The starting design is an 84-residue minibinder that rests against a helix-turn-helix domain-containing protein from Phenylobacterium sp.

Target sequence: MQRSVRPEAAQVPSAADAAVTALQTEIWRLVRARFEAQRESRGLTQAALAAQLGVPRTQVCVWLREPGRMTVKAAARLLIAMGAELRCQVEERPVDGIKP

Starting binder: SDLIKKFKKFQKYAKKKAKEKGKEYDQEEIAKKYEGWEDEEEEMSPEEAEEDFLKNGNPEDEEWWSTLLYIADLYWRKVKKLLA

In silico complex, binder last:
């Protein structure tokens, strides 16, 4: 009996898709960390942040609670409102043949 | 009674917007998406959240749809609690 072959590529996220998700999550994590620091240091609330930005309070809640929903535009708006900005650098990806 | 009526009215609005944007509205999937969310601040009532959203929301924002879905979940949770 020969086993049938399934198209595995259709069910697995591409390396590019995984990289997009990872980047979005990292940006979200940094923005959320800044918010938490501002909460601790000066009592910042989501309501106050929303008022400053002129957006619904629930939109700020969604931004801060859901990894992968934060656009670059949203991150920049939130960070500027919190007195911060994001700086990025591009690094060479590790070569698969390099081992410890 | 008034809560359920308001929720049904909001669902009708949201389903209309879903059709306009070519999106699906599925209350069970919405509830699953927001399962386990914990309030970090005093949570707005669904009615307050809707009013704020309609006043301050911008449909051109990419996050507008997600915010609408979260408000639907706020209503859903309160209605479920009432009916339990």
């Amino acid at each position: 009996m020969q086993r049938s072959v399934r198209p595995e590529a259709a069910q697995v996220p591409s390396a590019a898709d995984a990289a997009v998700t990872a980047l979005q999550t990292e940006i979200w994590r940094l923005v959320r960390a800044r918010f938490e620091a501002q909460r601790e240091s000066r009592g910042l609330t989501q309501a106050a942040l929303a008022a400053q930005l002129g957006v619904p309070r629930t939109q700020v809640c969604v931004w801060l609670r859901e990894p992968g929903r934060m656009t670059v535009k949203a991150a920049a708006r939130l960070l500027i409102a919190m007195g911060a900005e994001l700086r990025c650098q591009v690094e060479e990806r590790p070569v698969d043949g390099i081992k410890p | 009674s008034d809560l359920i009526k308001k929720f049904k009215k909001f669902q009708k609005y949201a389903k209309k917007k879903a059709k306009e944007k070519g999106k699906e509205y599925d209350q069970e999937e919405i509830a699953k998406k927001y399962e386990g969310w914990e309030d970090e601040e005093e949570e707005m009532s669904p009615e307050e959240a809707e009013e704020d959203f309609l006043k301050n929301g911008n449909p051109e924002d990419e996050e507008w749809w997600s915010t609408l879905l979260y408000i639907a979940d706020l209503y859903w949770r309160k209605v479920k609690k009432l009916l339990a």

The binder's acidic loop, around Trp37 to Met44, runs past target Arg32, Arg39, Gln46, Arg57 and Arg65. Its third helix leans on target Pro56, while the next loop and fourth helix cover the target from Thr58 to Thr71.

Nothing here was made or tested in a laboratory, so all structures and binding effects are predictions. Each mutant is compared with the reference, the best design so far. Residues belong to the binder unless marked as the target's.

## Mutant 1

Q: Lys33 sits near the like-charged target Arg69, and the backbone of Glu38 hydrogen-bonds to target Arg65. What do p.Lys33Pro and p.Glu38Arg do together?

A: Computed binding goes down. Neither new residue keeps a steady contact, and packing against target Val55, Thr58 and Val62 thins out. Proline may disturb the second helix, though the pair does not isolate it.

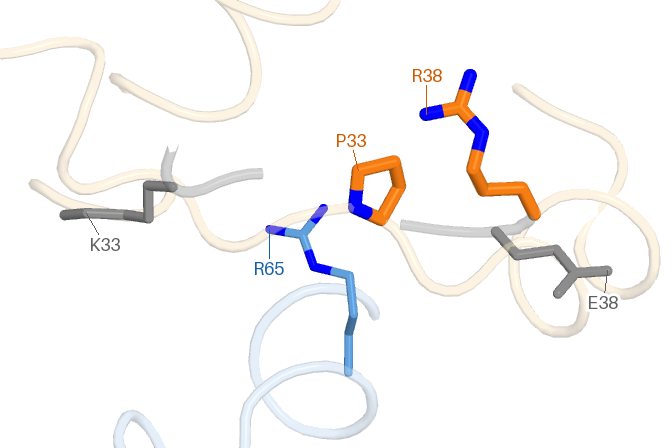
Changes p.Lys33Pro and p.Glu38Arg near target Arg65, with the old binder overlaid on the new pose (old side chains gray, new orange, target residues blue). These views use one predicted model apiece and draw its polar contacts as dashes; the discussion ignores those that don't recur across predictions.

## Mutant 2

Q: Ser66 hydrogen-bonds to target Arg69. What if p.Ser66Glu joins p.Glu38Trp, at the backbone link to target Arg65?

A: This is expected to be a weaker binder. Glu66 packs and forms a salt bridge with target Arg69, while Trp38 only grazes target Arg65. Either bulkier side chain could be at fault.

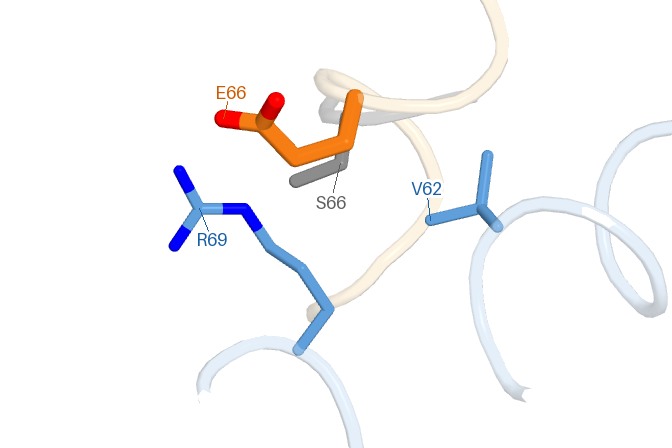
Change p.Ser66Glu beside target Val62 and Arg69.

## Mutant 3

Q: Glu41 forms a salt bridge with target Arg39, packs against target Thr45 and Gln46, and hydrogen-bonds to the backbone of target Gln46 and Ala47. How does p.Glu41Ile fare?

A: It ranks far worse, and no reliable bound structure emerges. A hydrophobic side chain probably suits this polar site poorly.

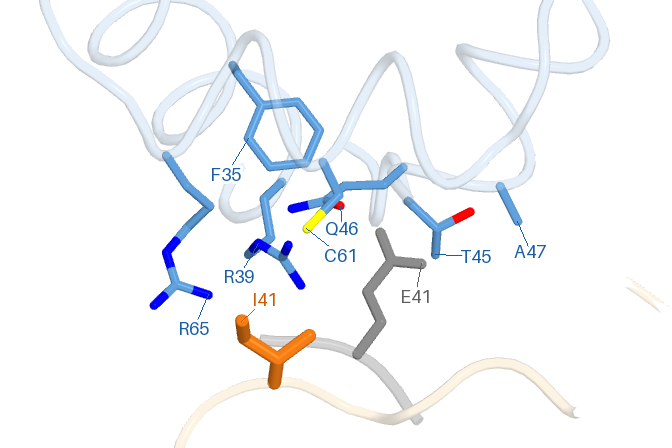
Change p.Glu41Ile, overlaid on the reference pose near target Arg39, Gln46 and Ala47.

## Mutant 4

Q: Tyr34 brushes target Glu66. Glu40 pairs with target Arg32 and Arg39 and hydrogen-bonds to target Gln46, close to the like-charged target Glu36. What follows from p.Tyr34Arg with p.Glu40Pro?

A: Computed binding drops sharply, leaving the binder's placement uncertain. Proline might distort the loop, or Tyr34 might support the binder's fold.

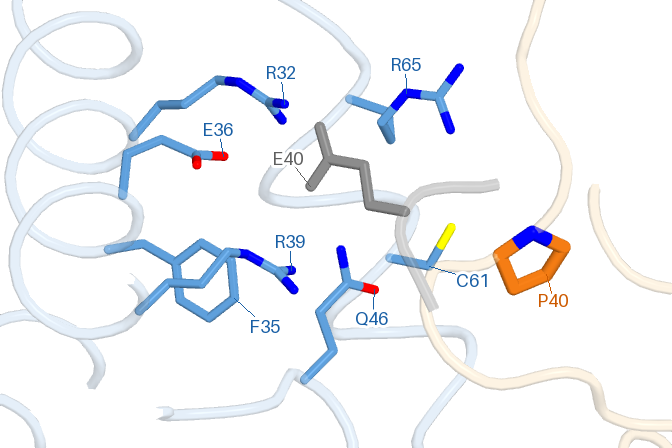
Change p.Glu40Pro, overlaid on the reference pose near target Arg32, Glu36 and Arg39.

## Mutant 5

Q: Asp52 packs against target Pro56 and hydrogen-bonds to the backbone of target Arg57. What happens with p.Asp52Ser plus p.Glu38Gln, beside target Arg65?

A: The mutant ranks worse. Gln38 keeps its backbone bond, whereas Ser52 retains only the packing. The missing bond to target Arg57 is a plausible cause, although both changes came together.

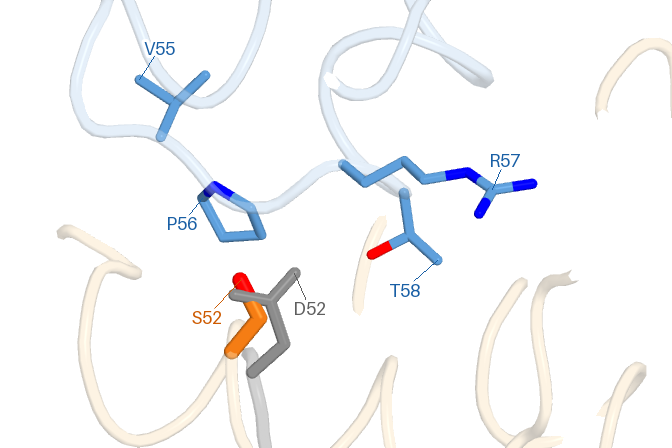
Change p.Asp52Ser beside target Pro56 and Arg57.

## Mutant 6

Q: What does p.Glu40Arg do, reversing the charge that pairs with target Arg32 and Arg39?

A: Computed binding holds about level. The salt bridges vanish and Arg40 sits near the like-charged target Arg32. The contacts do not explain this tolerance, but those bridges seem dispensable.

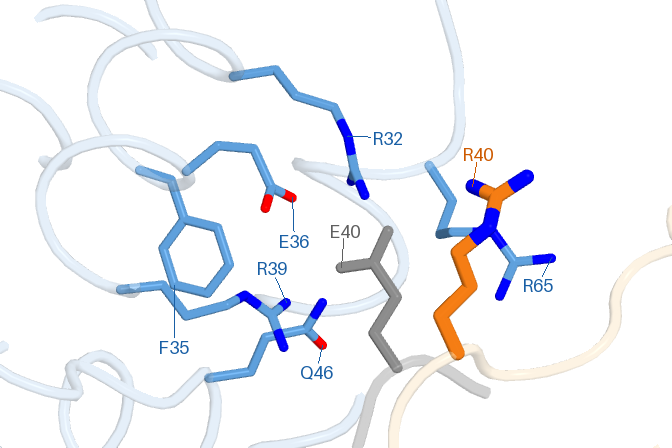
Change p.Glu40Arg among target Arg32, Glu36 and Arg39.

## Mutant 7

Q: Glu38 links to target Arg65, and Glu41 to target Arg39 and the loop around target Gln46. How do p.Glu38Tyr and p.Glu41Leu fare?

A: A much weaker binder is expected, with no dependable docking. This echoes Ile41, though Tyr38 could contribute.

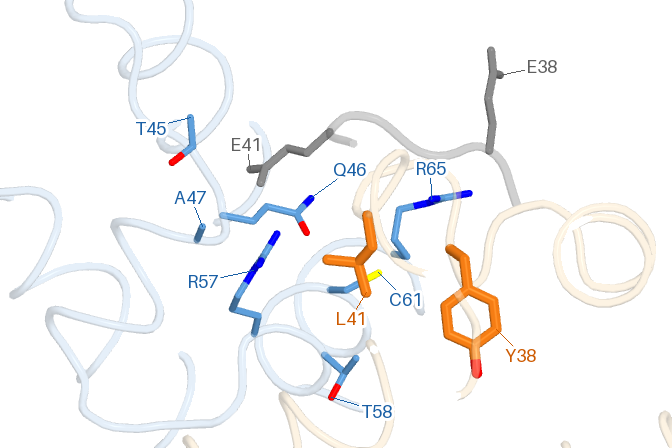
Changes p.Glu41Leu and p.Glu38Tyr, overlaid on the reference pose near target Gln46, Ala47 and Arg65.

## Mutant 8

Q: What does p.Glu38Arg do alone, where the backbone bonds to target Arg65?

A: It ranks about the same. Arg38 hardly reaches target Arg65, so that bond appears optional. The loss in mutant 1 therefore probably came from Pro33 or the combination.

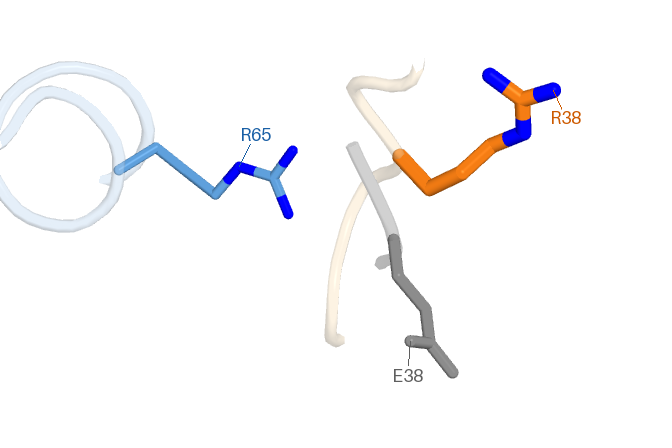
Change p.Glu38Arg near target Arg65.

## Mutant 9

Q: And p.Glu41Leu alone, replacing the carboxylate that meets target Arg39, Gln46 and Ala47?

A: Computed binding goes far down, and the complex cannot be modelled with confidence. Leucine is enough to account for mutant 7. Like isoleucine, it likely faces polar groups it cannot satisfy.

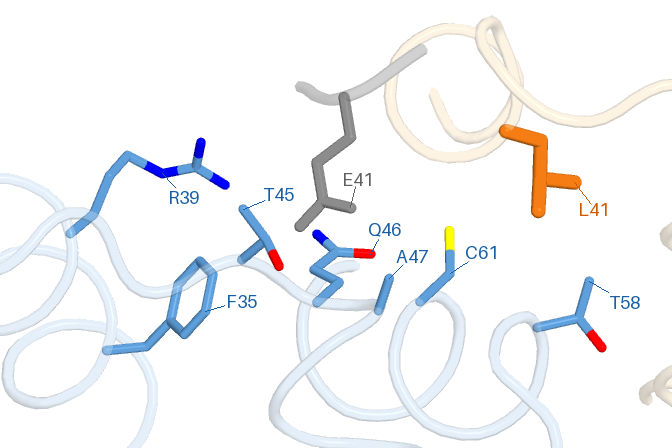
Change p.Glu41Leu, overlaid on the reference pose near target Arg39, Gln46 and Ala47.

## Mutant 10

Q: Glu62 packs against target Thr71, and Ser66 hydrogen-bonds to target Arg69. What comes of p.Glu62Asp with p.Ser66Asp?

A: Computed binding goes up, and this becomes the reference. Asp62 keeps the packing and Asp66 forms a salt bridge with target Arg69. Elsewhere, the Glu42 backbone bonds to target Arg57, while Glu41 loses its bridge to target Arg39. The new charge pair may help, but mutant 2 had one too, and neither change is isolated.

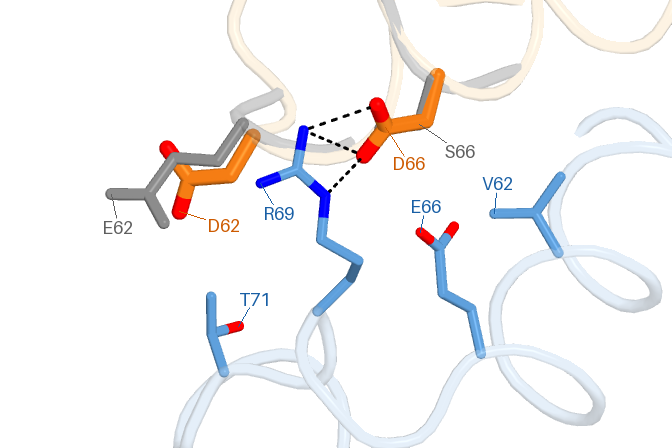
Changes p.Ser66Asp and p.Glu62Asp near target Arg69 and Thr71.

## Mutant 11

Q: Asp26 has no stable target contact, and Glu43 only skims target Arg57. What is the effect of p.Asp26Ser with p.Glu43Pro?

A: The mutant ranks better, and both changes are carried forward. The contacts stay as they were and offer no explanation. Proline may stiffen the loop in a useful shape.

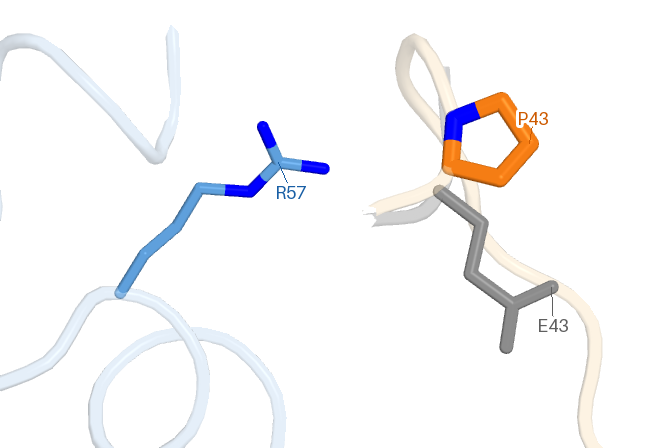
Change p.Glu43Pro near target Arg57.

## Mutant 12

Q: In the reference, Glu63 hydrogen-bonds to target Trp63 and Thr71 and packs against that tryptophan. How does p.Glu63Val fare?

A: It is expected to be a stronger binder and becomes the reference. Val63 nestles against target Gln59, Val62, Trp63 and Arg69, while Asp62 takes over the hydrogen bonds to target Trp63 and Thr71. Lys33 also leaves the vicinity of target Arg69. Valine likely suits this partly hydrophobic patch, with its neighbor meeting the polar needs.

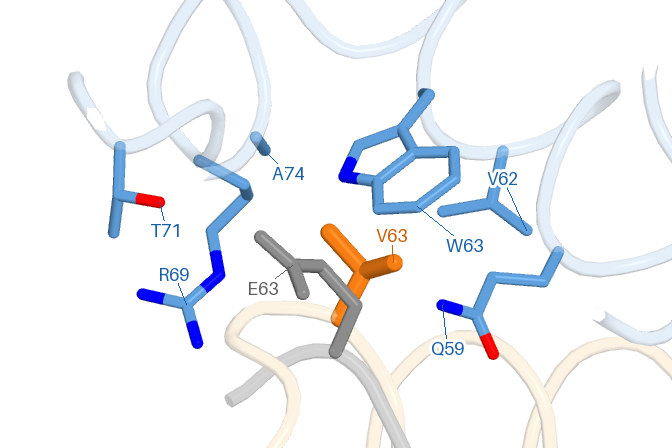
Change p.Glu63Val among target Gln59, Val62, Trp63 and Arg69.

## Mutant 13

Q: Glu41 still packs against target Thr45 and Gln46 and bonds to the backbone of target Gln46 and Ala47, while Met44 rests on target Arg57. What about p.Glu41Asp with p.Met44Ile?

A: Computed binding is little changed, so the reference stays. Ile44 keeps the packing, but Asp41 merely brushes target Arg39. Polarity at position 41 may matter more than glutamate's exact bonds.

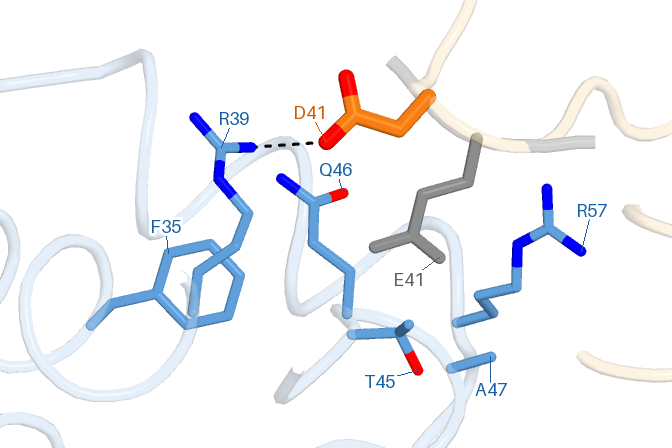
Change p.Glu41Asp near target Arg39, Gln46 and Ala47.

## Mutant 14

Q: Trp76 and Arg77, in the fourth helix, make no lasting target contact. What do p.Trp76Tyr and p.Arg77Lys do?

A: The ranking is essentially unchanged, and neither is kept. Both stay clear of the target, as fits conservative changes outside the interface, though Phe53 loses its packing against target Pro56.

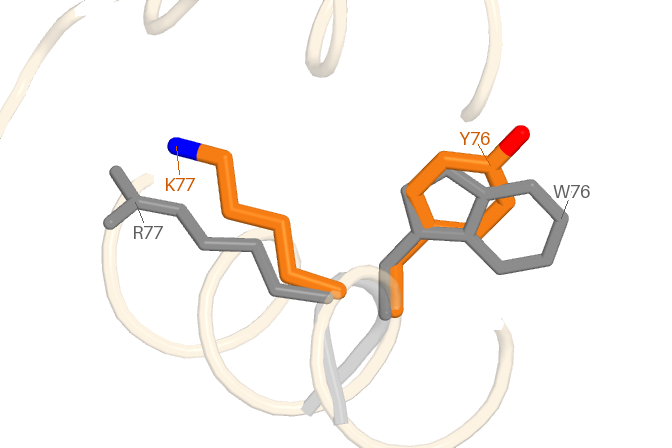
Changes p.Trp76Tyr and p.Arg77Lys, with no target residue near enough to draw.

## Mutant 15

Q: Glu40 pairs with target Arg32 and Arg39, and Asp66 with target Arg69, each also near a target glutamate. What results from p.Glu40Trp with p.Asp66Asn?

A: Predicted binding is about equal, and the reference stands. Trp40 packs against target Gln46 and Arg65, Asn66 hydrogen-bonds to target Glu66, and Lys33 again lies near target Arg69. New contacts and relief from the glutamates may offset the lost salt bridges.

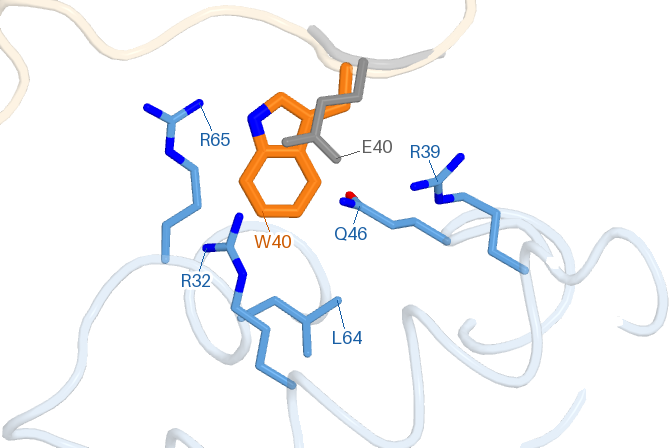
Change p.Glu40Trp near target Gln46 and Arg65.

## Mutant 16

Q: The Glu42 backbone bonds to target Arg57, and Thr67 packs against target Thr58 and Gln59. How do p.Glu42Arg and p.Thr67Asn fare?

A: They rank far worse, with no trustworthy binding arrangement. Arg42 may repel target Arg57, or Asn67 may spoil a snug fit.

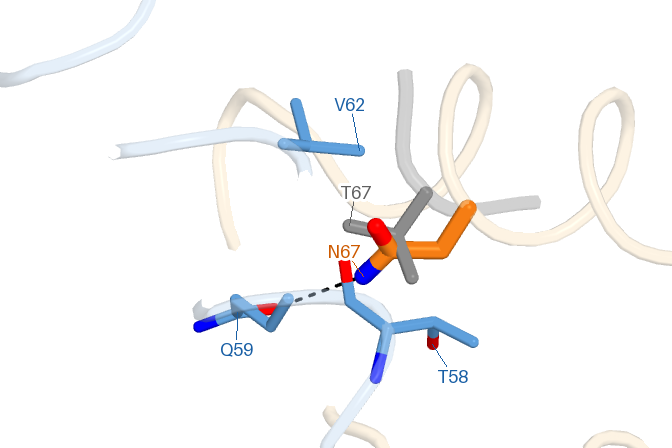
Change p.Thr67Asn near target Thr58, Gln59 and Val62.

## The final design

Mutant 12 is the best overall, carrying p.Asp26Ser, p.Glu43Pro, p.Glu62Asp, p.Glu63Val and p.Ser66Asp. It ranks far better than the start, and its interface is predicted with confidence.

Final binder: SDLIKKFKKFQKYAKKKAKEKGKEYSQEEIAKKYEGWEDEEEPMSPEEAEEDFLKNGNPEDDVWWDTLLYIADLYWRKVKKLLA

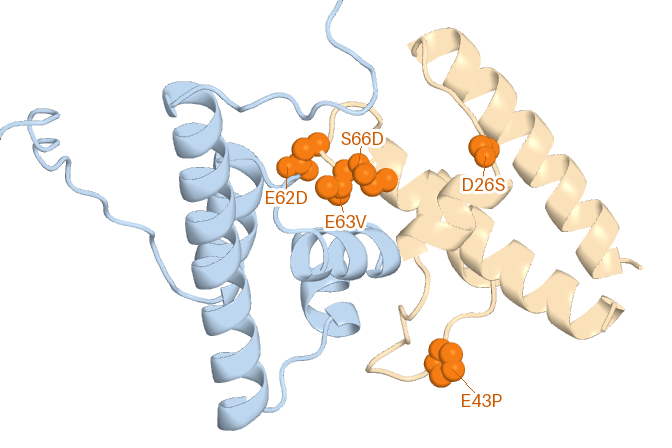
The final complex, with the target pale blue, the binder pale orange and side chains that differ from the start as orange spheres.

## What this target wants

The predictions favor a small hydrophobic side chain at position 63, against target Val62 and Trp63, beside Asp62 bonding to target Trp63 and Thr71. Short polar residues suit position 66, where aspartate pairs with target Arg69. Trp37, Thr67, Tyr70 and Ile71 pack along the target helix from Thr58 to Arg65, and Asp52, Phe53 and Asn56 cover target Pro56, though none was changed alone.

In the acidic loop, the predictions favor glutamate or aspartate at position 41, near target Gln46 and Ala47. Positions 38 and 40 each tolerate even a charge reversal, and Pro43 is favored together with Ser26.

The clearest thing to avoid is leucine or isoleucine at position 41. Pro33, Arg34, Trp38, Pro40, Arg42, Ser52, Glu66 and Asn67 also call for caution, although each was seen only within a pair of changes that lowered computed binding.